Shaping a nanobody to the surface of a fungal WH1 domain

An arginine on one strand of the target, a WH1 domain-containing protein from Agaricineae, offers a positive charge beside a patch of aromatic side chains. The binder directed at this site is a nanobody of 120 residues. All structures and binding outcomes described here are computed, not measured.

Target sequence: MPSTSTLSDDEKAKIKSAIPTPKNKVHFGALARIYYAYPQPTKWSYAGLQGALVFSQSNQDNSFHFQMVDLDGTRGVIWDHELYEGLEFNQDRAFFLSFAGDACMIGFVFADESEAKTFFKKVKAKRNNKGSKPKSEKKKVSKGGIDKSMISAPKAGVLIRHGQHF

Starting nanobody: QVQLVESGGGLVQAGGSLRLSCAASGSIFFIGTMGWYRQAPGKQREVVATSNWGGRTNYADSVKGRFTISRDNDKNTVDLQMNNLKPEDTADYYCRARENDPDSDPEDYWGQGTQVTVSS

Structure prediction before any mutation:
Amino acid sequence: MPSTSTLSDDEKAKIKSAIPTPKNKVHFGALARIYYAYPQPTKWSYAGLQGALVFSQSNQDNSFHFQMVDLDGTRGVIWDHELYEGLEFNQDRAFFLSFAGDACMIGFVFADESEAKTFFKKVKAKRNNKGSKPKSEKKKVSKGGIDKSMISAPKAGVLIRHGQHF
Amino acid sequence: QVQLVESGGGLVQAGGSLRLSCAASGSIFFIGTMGWYRQAPGKQREVVATSNWGGRTNYADSVKGRFTISRDNDKNTVDLQMNNLKPEDTADYYCRARENDPDSDPEDYWGQGTQVTVSS
Repeated sequence: MPSTSTLSDDEKAKIKSAIPTPKNKVHFGALARIYYAYPQPTKWSYAGLQGALVFSQSNQDNSFHFQMVDLDGTRGVIWDHELYEGLEFNQDRAFFLSFAGDACMIGFVFADESEAKTFFKKVKAKRNNKGSKPKSEKKKVSKGGIDKSMISAPKAGVLIRHGQHF
Repeated sequence: QVQLVESGGGLVQAGGSLRLSCAASGSIFFIGTMGWYRQAPGKQREVVATSNWGGRTNYADSVKGRFTISRDNDKNTVDLQMNNLKPEDTADYYCRARENDPDSDPEDYWGQGTQVTVSS
């Protein structure tokens, strides 16, 4: 598993618990926040989601994922987005990476600029080597308490508004 | 429109300790890095210690082992615990915060400064 540089041992353990081997491979993880260009496509709004953002790969079908692991508690993966064929991953700022999601542009604000750079390089390296990814029809449910309602890309006006715990 | 307010400076004898505090307030979007800088009379401002939002810290070689930076992300505060102070630590100390905004270039905010004088 590639190392993460600012995450504590306890935080790395949360990643391993939420995204376990051997079913998955973690390529890199770093502390980040998730932003959406929504409802205005020209303005970034904080989605209320922060934690360890992980670039991972399923060993079952070789699919790639961006996953956020909860570091405030033990909820496991609290956000997931699969990388699709042809995804353009951009570094808009030293601390900020972006790509087109299902409903809007999605952005990652990193706590550490060197980790943003490393995350970007890891993603670009794996995408540049695509062309032989096996197809798999099976969907995986991660052991770390991931369910499908927490995996999807956010929808407009639903979870982003609060991240609240009333 | 972030405002930074420093406190904790003063006069102290060599070998003593001081704790500087800095609080950020105002229209805060997201502060990625906070830190302490200092400027002695006739010298350029230099970094003393920084802490990013994820907890990575950096220290000037001249203060390693004597100074400790700590940051509270919920309160947007950064403190500098200065131990075993030496006369060469005498300077104006400035708090810095760097706001990260995905829609614009990062912006630096500076406090007014707090004076630390270390007598021999």

Residues are numbered sequentially along each chain. Initially, the binder's CDR3 gathers around target R93, with backbone hydrogen bonds from P102, D103 and S104 and a salt bridge from D105. In CDR2, W53 lies against target L31, A32, R33, Q50 and A111, while CDR1 contributes F29 and F30. Each variant is compared with its parent, the best design up to that point.

Should N100L be adopted in CDR3, the target is predicted to be held about equally tightly. Leucine rests on target F95 as asparagine does. Elsewhere, binder R98 gains a salt bridge to target E113 and binder N52 loses its hydrogen bond to A111. The parent is retained.

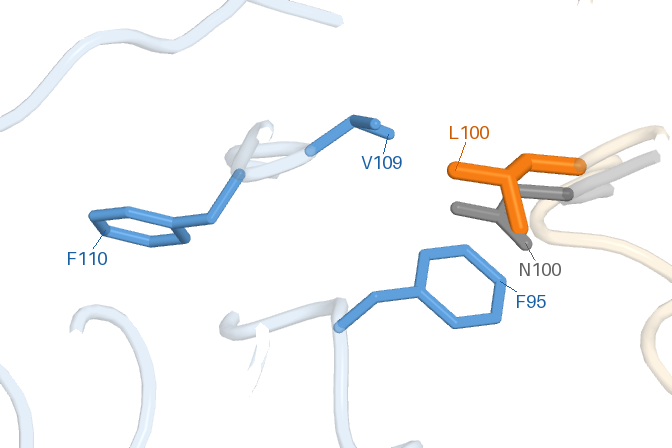
N100L beside target F95, V109 and F110, with the old side chain in gray, the new in orange and target residues in blue. Only one of the repeated predictions is pictured each time, with dashes for its possible hydrogen bonds; the description keeps to bonds found in a majority of the models.

If W53L, P102I and D105Q are tested together, the variant should fall far behind the parent. No reliable pose emerges, and it is discarded. The mutations remove the broad tryptophan ring, the proline lying against target Y35, W44 and F96, and the charge paired with R93. Any of these could matter.

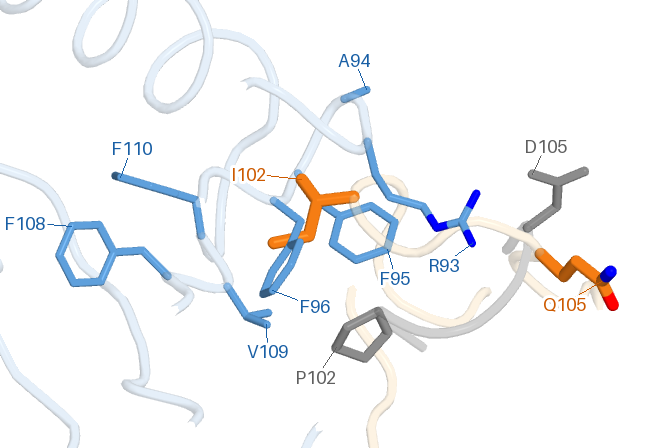
P102I and D105Q laid onto the parent's pose, near target R93, F95 and F96.

G32V with P102K may render the binder far less potent at binding the target. The complex cannot be modelled with confidence, so the parent stays. Binder G32, in CDR1, has no steady target contact, though valine could restrict its backbone; lysine at 102 would bring a charge among aromatic rings and close to target R93.

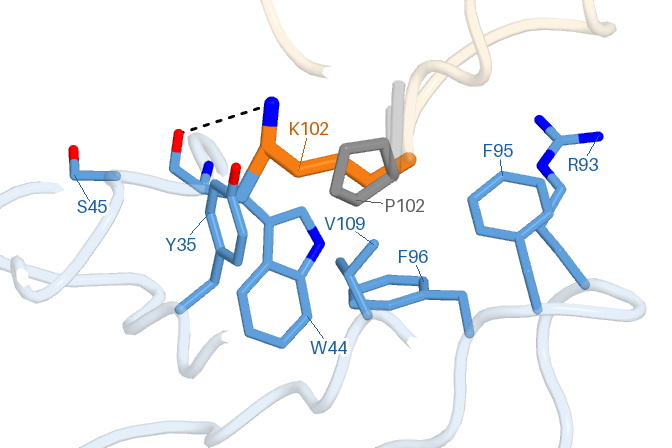
P102K near target Y35, W44, R93 and F96.

With N100R and D103F, predicted binding comes out far weaker than for the parent. The binder's placement is uncertain, and neither mutation is kept. In the parent, D103 lies against target K43 and W44 and hydrogen bonds to the W44 backbone, which a phenylalanine side chain cannot do. The effect of arginine beside target F95 cannot be separated from this.

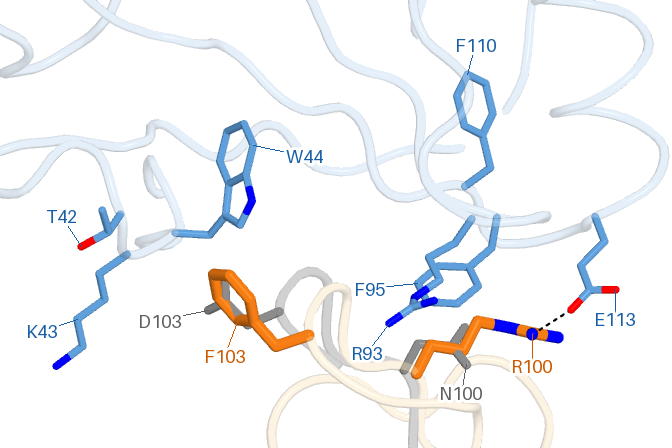
D103F and N100R near target K43, W44, R93 and F95.

Should P102F be adopted alone, the target is expected to be held far more weakly. This variant also lacks a credible pose and is dropped, but here one mutation is responsible. An aromatic neighborhood does not necessarily welcome another ring: proline probably supplies both a compact fit and a backbone shape that presents CDR3 to target R93.

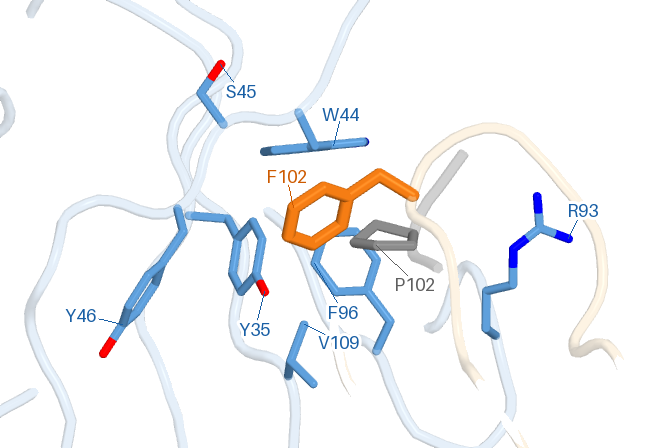
P102F laid onto the parent's pose, among target Y35, W44, R93 and F96.

If F30Y is tested in CDR1, it should come out ahead of the parent. The ring moves from target R33 and V109 to Y35, while binder F29 gains contact with Y46 and P102 with V109. The added hydroxyl may favor this new arrangement of rings, although it shows no hydrogen bond of its own here. This variant becomes the parent.

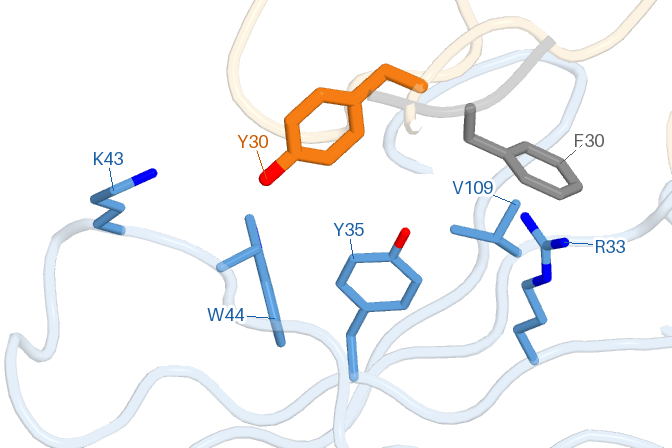
F30Y with target R33, Y35, W44 and V109.

F29E, N100L and S104R together may render the binder far more potent at binding the target. E29 keeps the contact with target Y46 and, like binder I31, gains a backbone hydrogen bond to R33. L100 covers both F95 and V109, a hydrophobic pair suited to leucine, and R104 preserves the backbone bond to R93. Against these, binder R71 approaches the like-charged target R33, N52 loses its bond to A111, and W53 leaves F110. Since N100L alone was neutral in an earlier parent, and the others are not isolated, the credit belongs to the set. All three are carried forward.

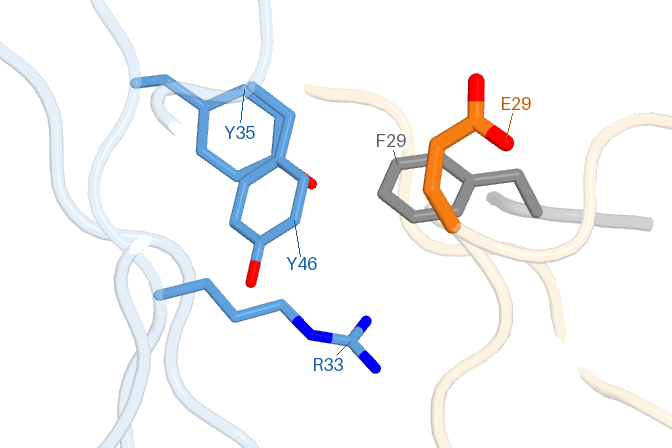
F29E beside target R33, Y35 and Y46.

With W53I, P102W and P106F, computed binding comes out far weaker than for the parent. No dependable pose is found, and the variant is set aside. It shrinks the side chain spanning target L31 to R33 and replaces the prolines against F96 and F95 with bulky rings. The result agrees with P102F, although the other mutations may contribute.

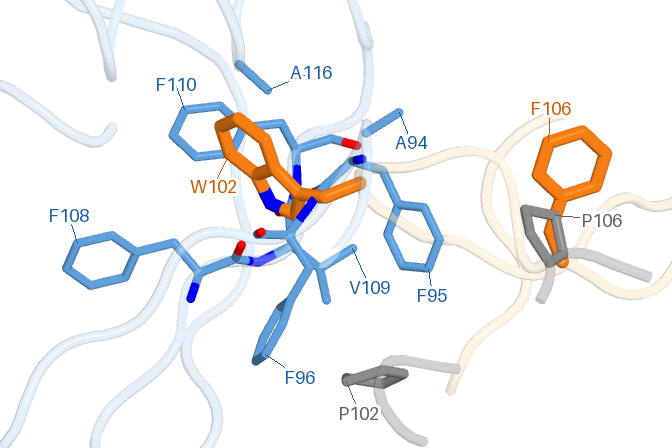
P102W and P106F laid onto the parent's pose, near target F95, F96 and V109.

Should G55I and R96K be adopted, the target is predicted to be held more tightly. Where glycine in CDR2 makes no steady contact, isoleucine reaches target L31, Q50 and L71. Binder position 96 has no steady contact with either side chain, so the added hydrophobic packing is the likelier cause. The pose also shifts: E29 and I31 give up their bonds to target R33, and P102 leaves Y35, while hydrogen bonds form from E29 to Y35, Y30 to W44 and W53 to Q50. Both mutations enter the parent.

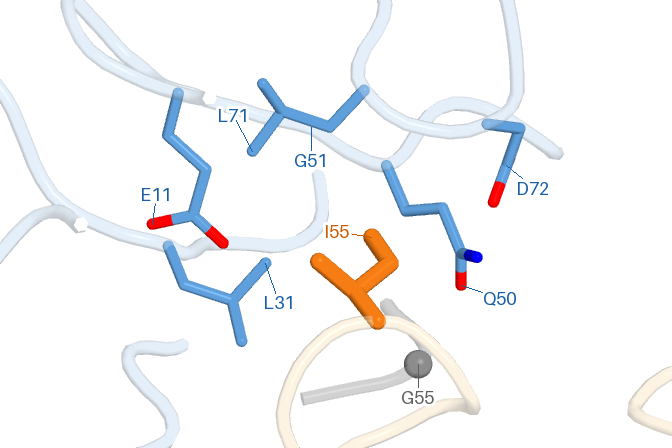
G55I, with the old binder laid onto the new pose, near target L31, Q50 and L71.

If I55E is tested, it should come out behind the parent. Glutamate abandons the packing on target L31, Q50 and L71 and sits near the like-charged E11. The earlier bonds to R33 return, and binder W53 loses its contacts with Q50 and V109. This supports the inference that a hydrophobic side chain at 55 steadies the shifted pose, and isoleucine stays.

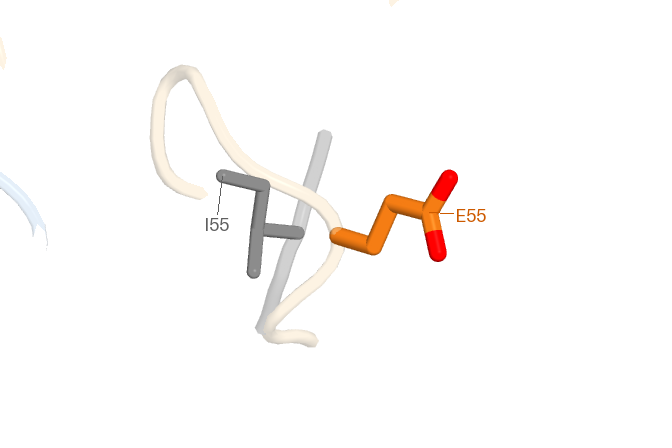
I55E, with the old binder laid onto the new pose and no target residue close enough to be drawn.

E29G, I31K and L100M together may render the binder far less potent than the parent. Glycine loses the salt bridge that E29 now makes with target K43, along with its hydrogen bonds to Y35 and Y46, and neighboring Y30 comes away from Y35 and W44. K31, like isoleucine, only grazes target R33, and M100 keeps F95 but trades V109 for A111. Loosening of CDR1 is a plausible cause, apparently not offset by gains such as the bridge from binder R98 to E113. The variant is not kept.

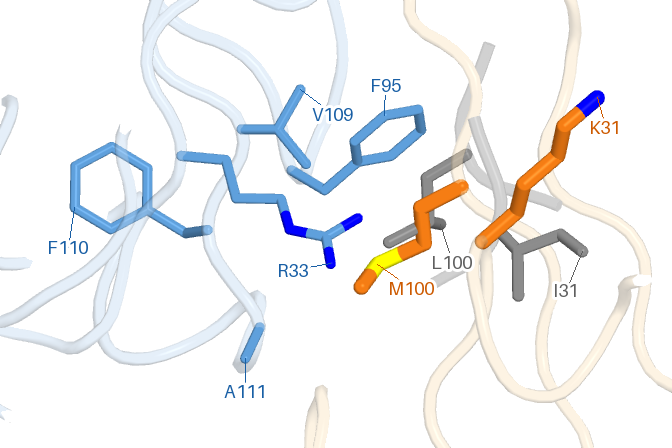
L100M and I31K near target R33, F95, V109 and A111.

With D105E, predicted binding comes out about equal to that of the parent. The longer acid still forms the salt bridge with target R93, suggesting some tolerance in reach. Aspartate is retained.

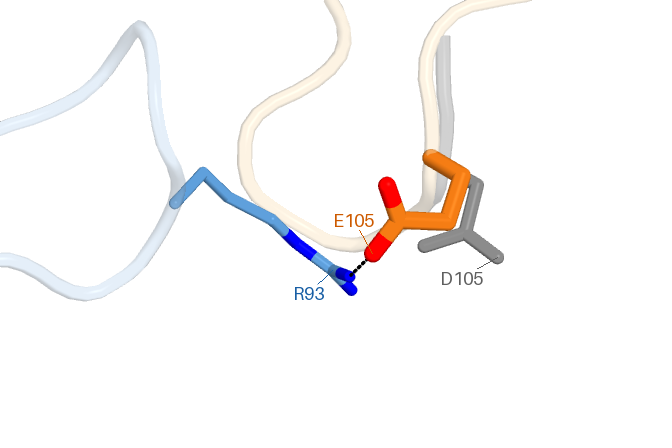
D105E beside target R93.

Should T33D, W53E and D101K be adopted, the target is expected to be held far more weakly. The binder takes a different pose, in which its D33 pairs with target R93, E53 hydrogen bonds to Y35, and K101 brushes T42 and W44. These polar contacts probably cannot replace the broad tryptophan surface against L31, A32, R33 and A111. The parent stands.

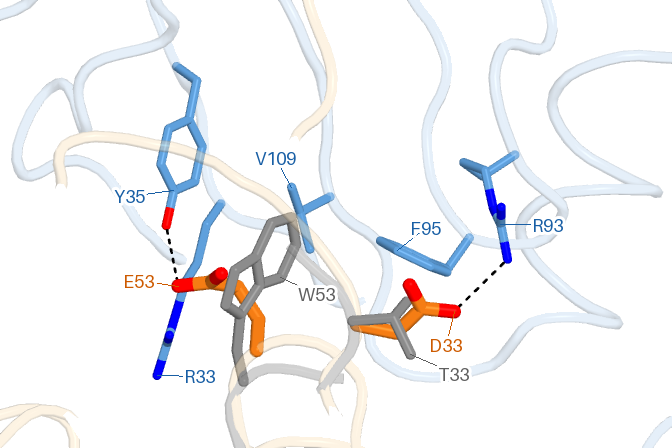
W53E and T33D, with the old binder laid onto the new pose, near target Y35, R93, F95 and V109.

If E29Q and L100R are tested together, the variant should fall far behind the parent. Glutamine keeps the backbone bond to target Y35 but loses the K43 salt bridge and the bond to Y46. Arginine stays on F95 and bonds to the backbone of F110 and A111, but gives up V109. Either loss could explain the result, and neither mutation is retained.

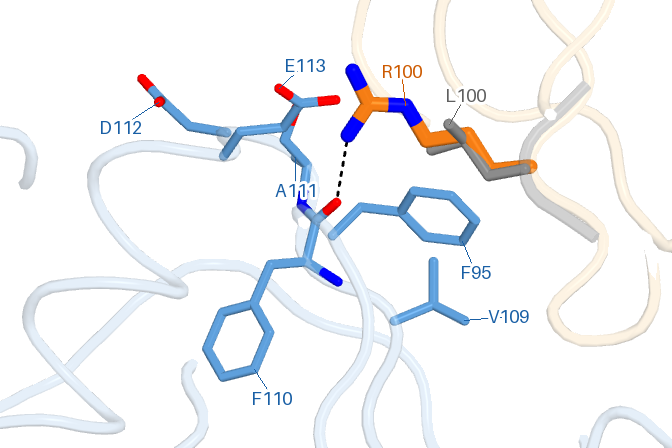
L100R near target F95, V109, F110 and A111.

D101Y may render the binder less potent than the parent. Aspartate only skims target F95, and tyrosine makes similarly faint contact with K43, W44 and F95. The contacts do not explain the decline, and aspartate stays.

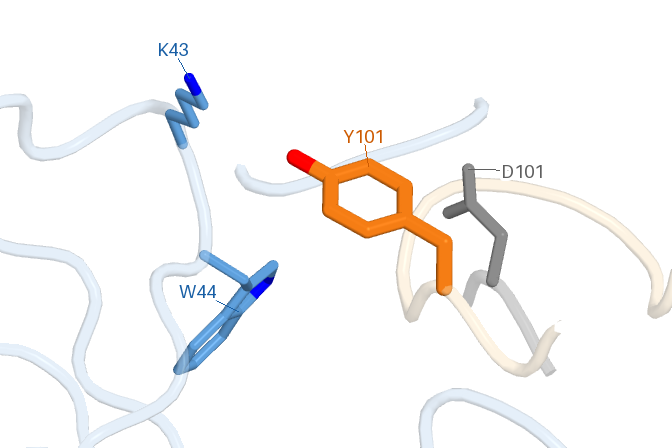
D101Y near target K43 and W44.

The best design overall carries F29E, F30Y, G55I, R96K, N100L and S104R. It has a confidently modelled interface and is predicted to bind far better than the starting nanobody.

Final nanobody: QVQLVESGGGLVQAGGSLRLSCAASGSIEYIGTMGWYRQAPGKQREVVATSNWGIRTNYADSVKGRFTISRDNDKNTVDLQMNNLKPEDTADYYCKARELDPDRDPEDYWGQGTQVTVSS

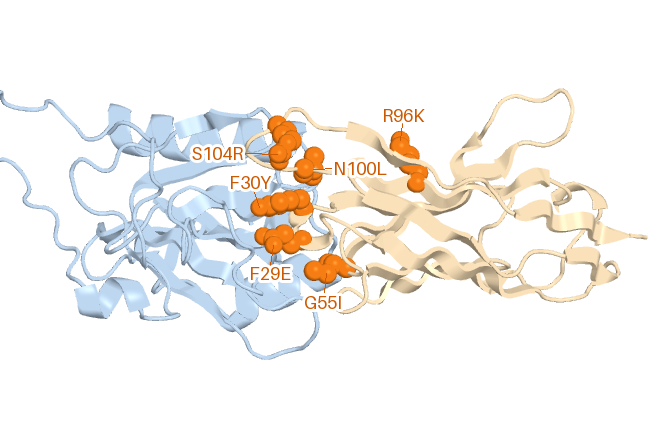
The final complex, with the target in pale blue, the binder in pale orange and side chains that differ from the start as orange spheres.

For this target, the predictions favor a CDR3 that offers backbone hydrogen bonds from positions 102 to 104 to target R93, with either acid at 105 to meet its charge. Proline at 102 fits against target W44 and F96, while L100 and P106 cover F95. In CDR2, they favor hydrophobic bulk, with tryptophan at 53 across target L31 to R33 and isoleucine at 55 against L31 and L71; binder R56 pairs with E11 and E115. In CDR1, they favor tyrosine at 30 against target Y35 and glutamate at 29 near K43.

Single mutations argue against phenylalanine at 102, glutamate at 55 and tyrosine at 101. Replacing W53, removing the charge at 29 and placing arginine at 100 also appear best avoided, although that evidence comes only from combined mutations.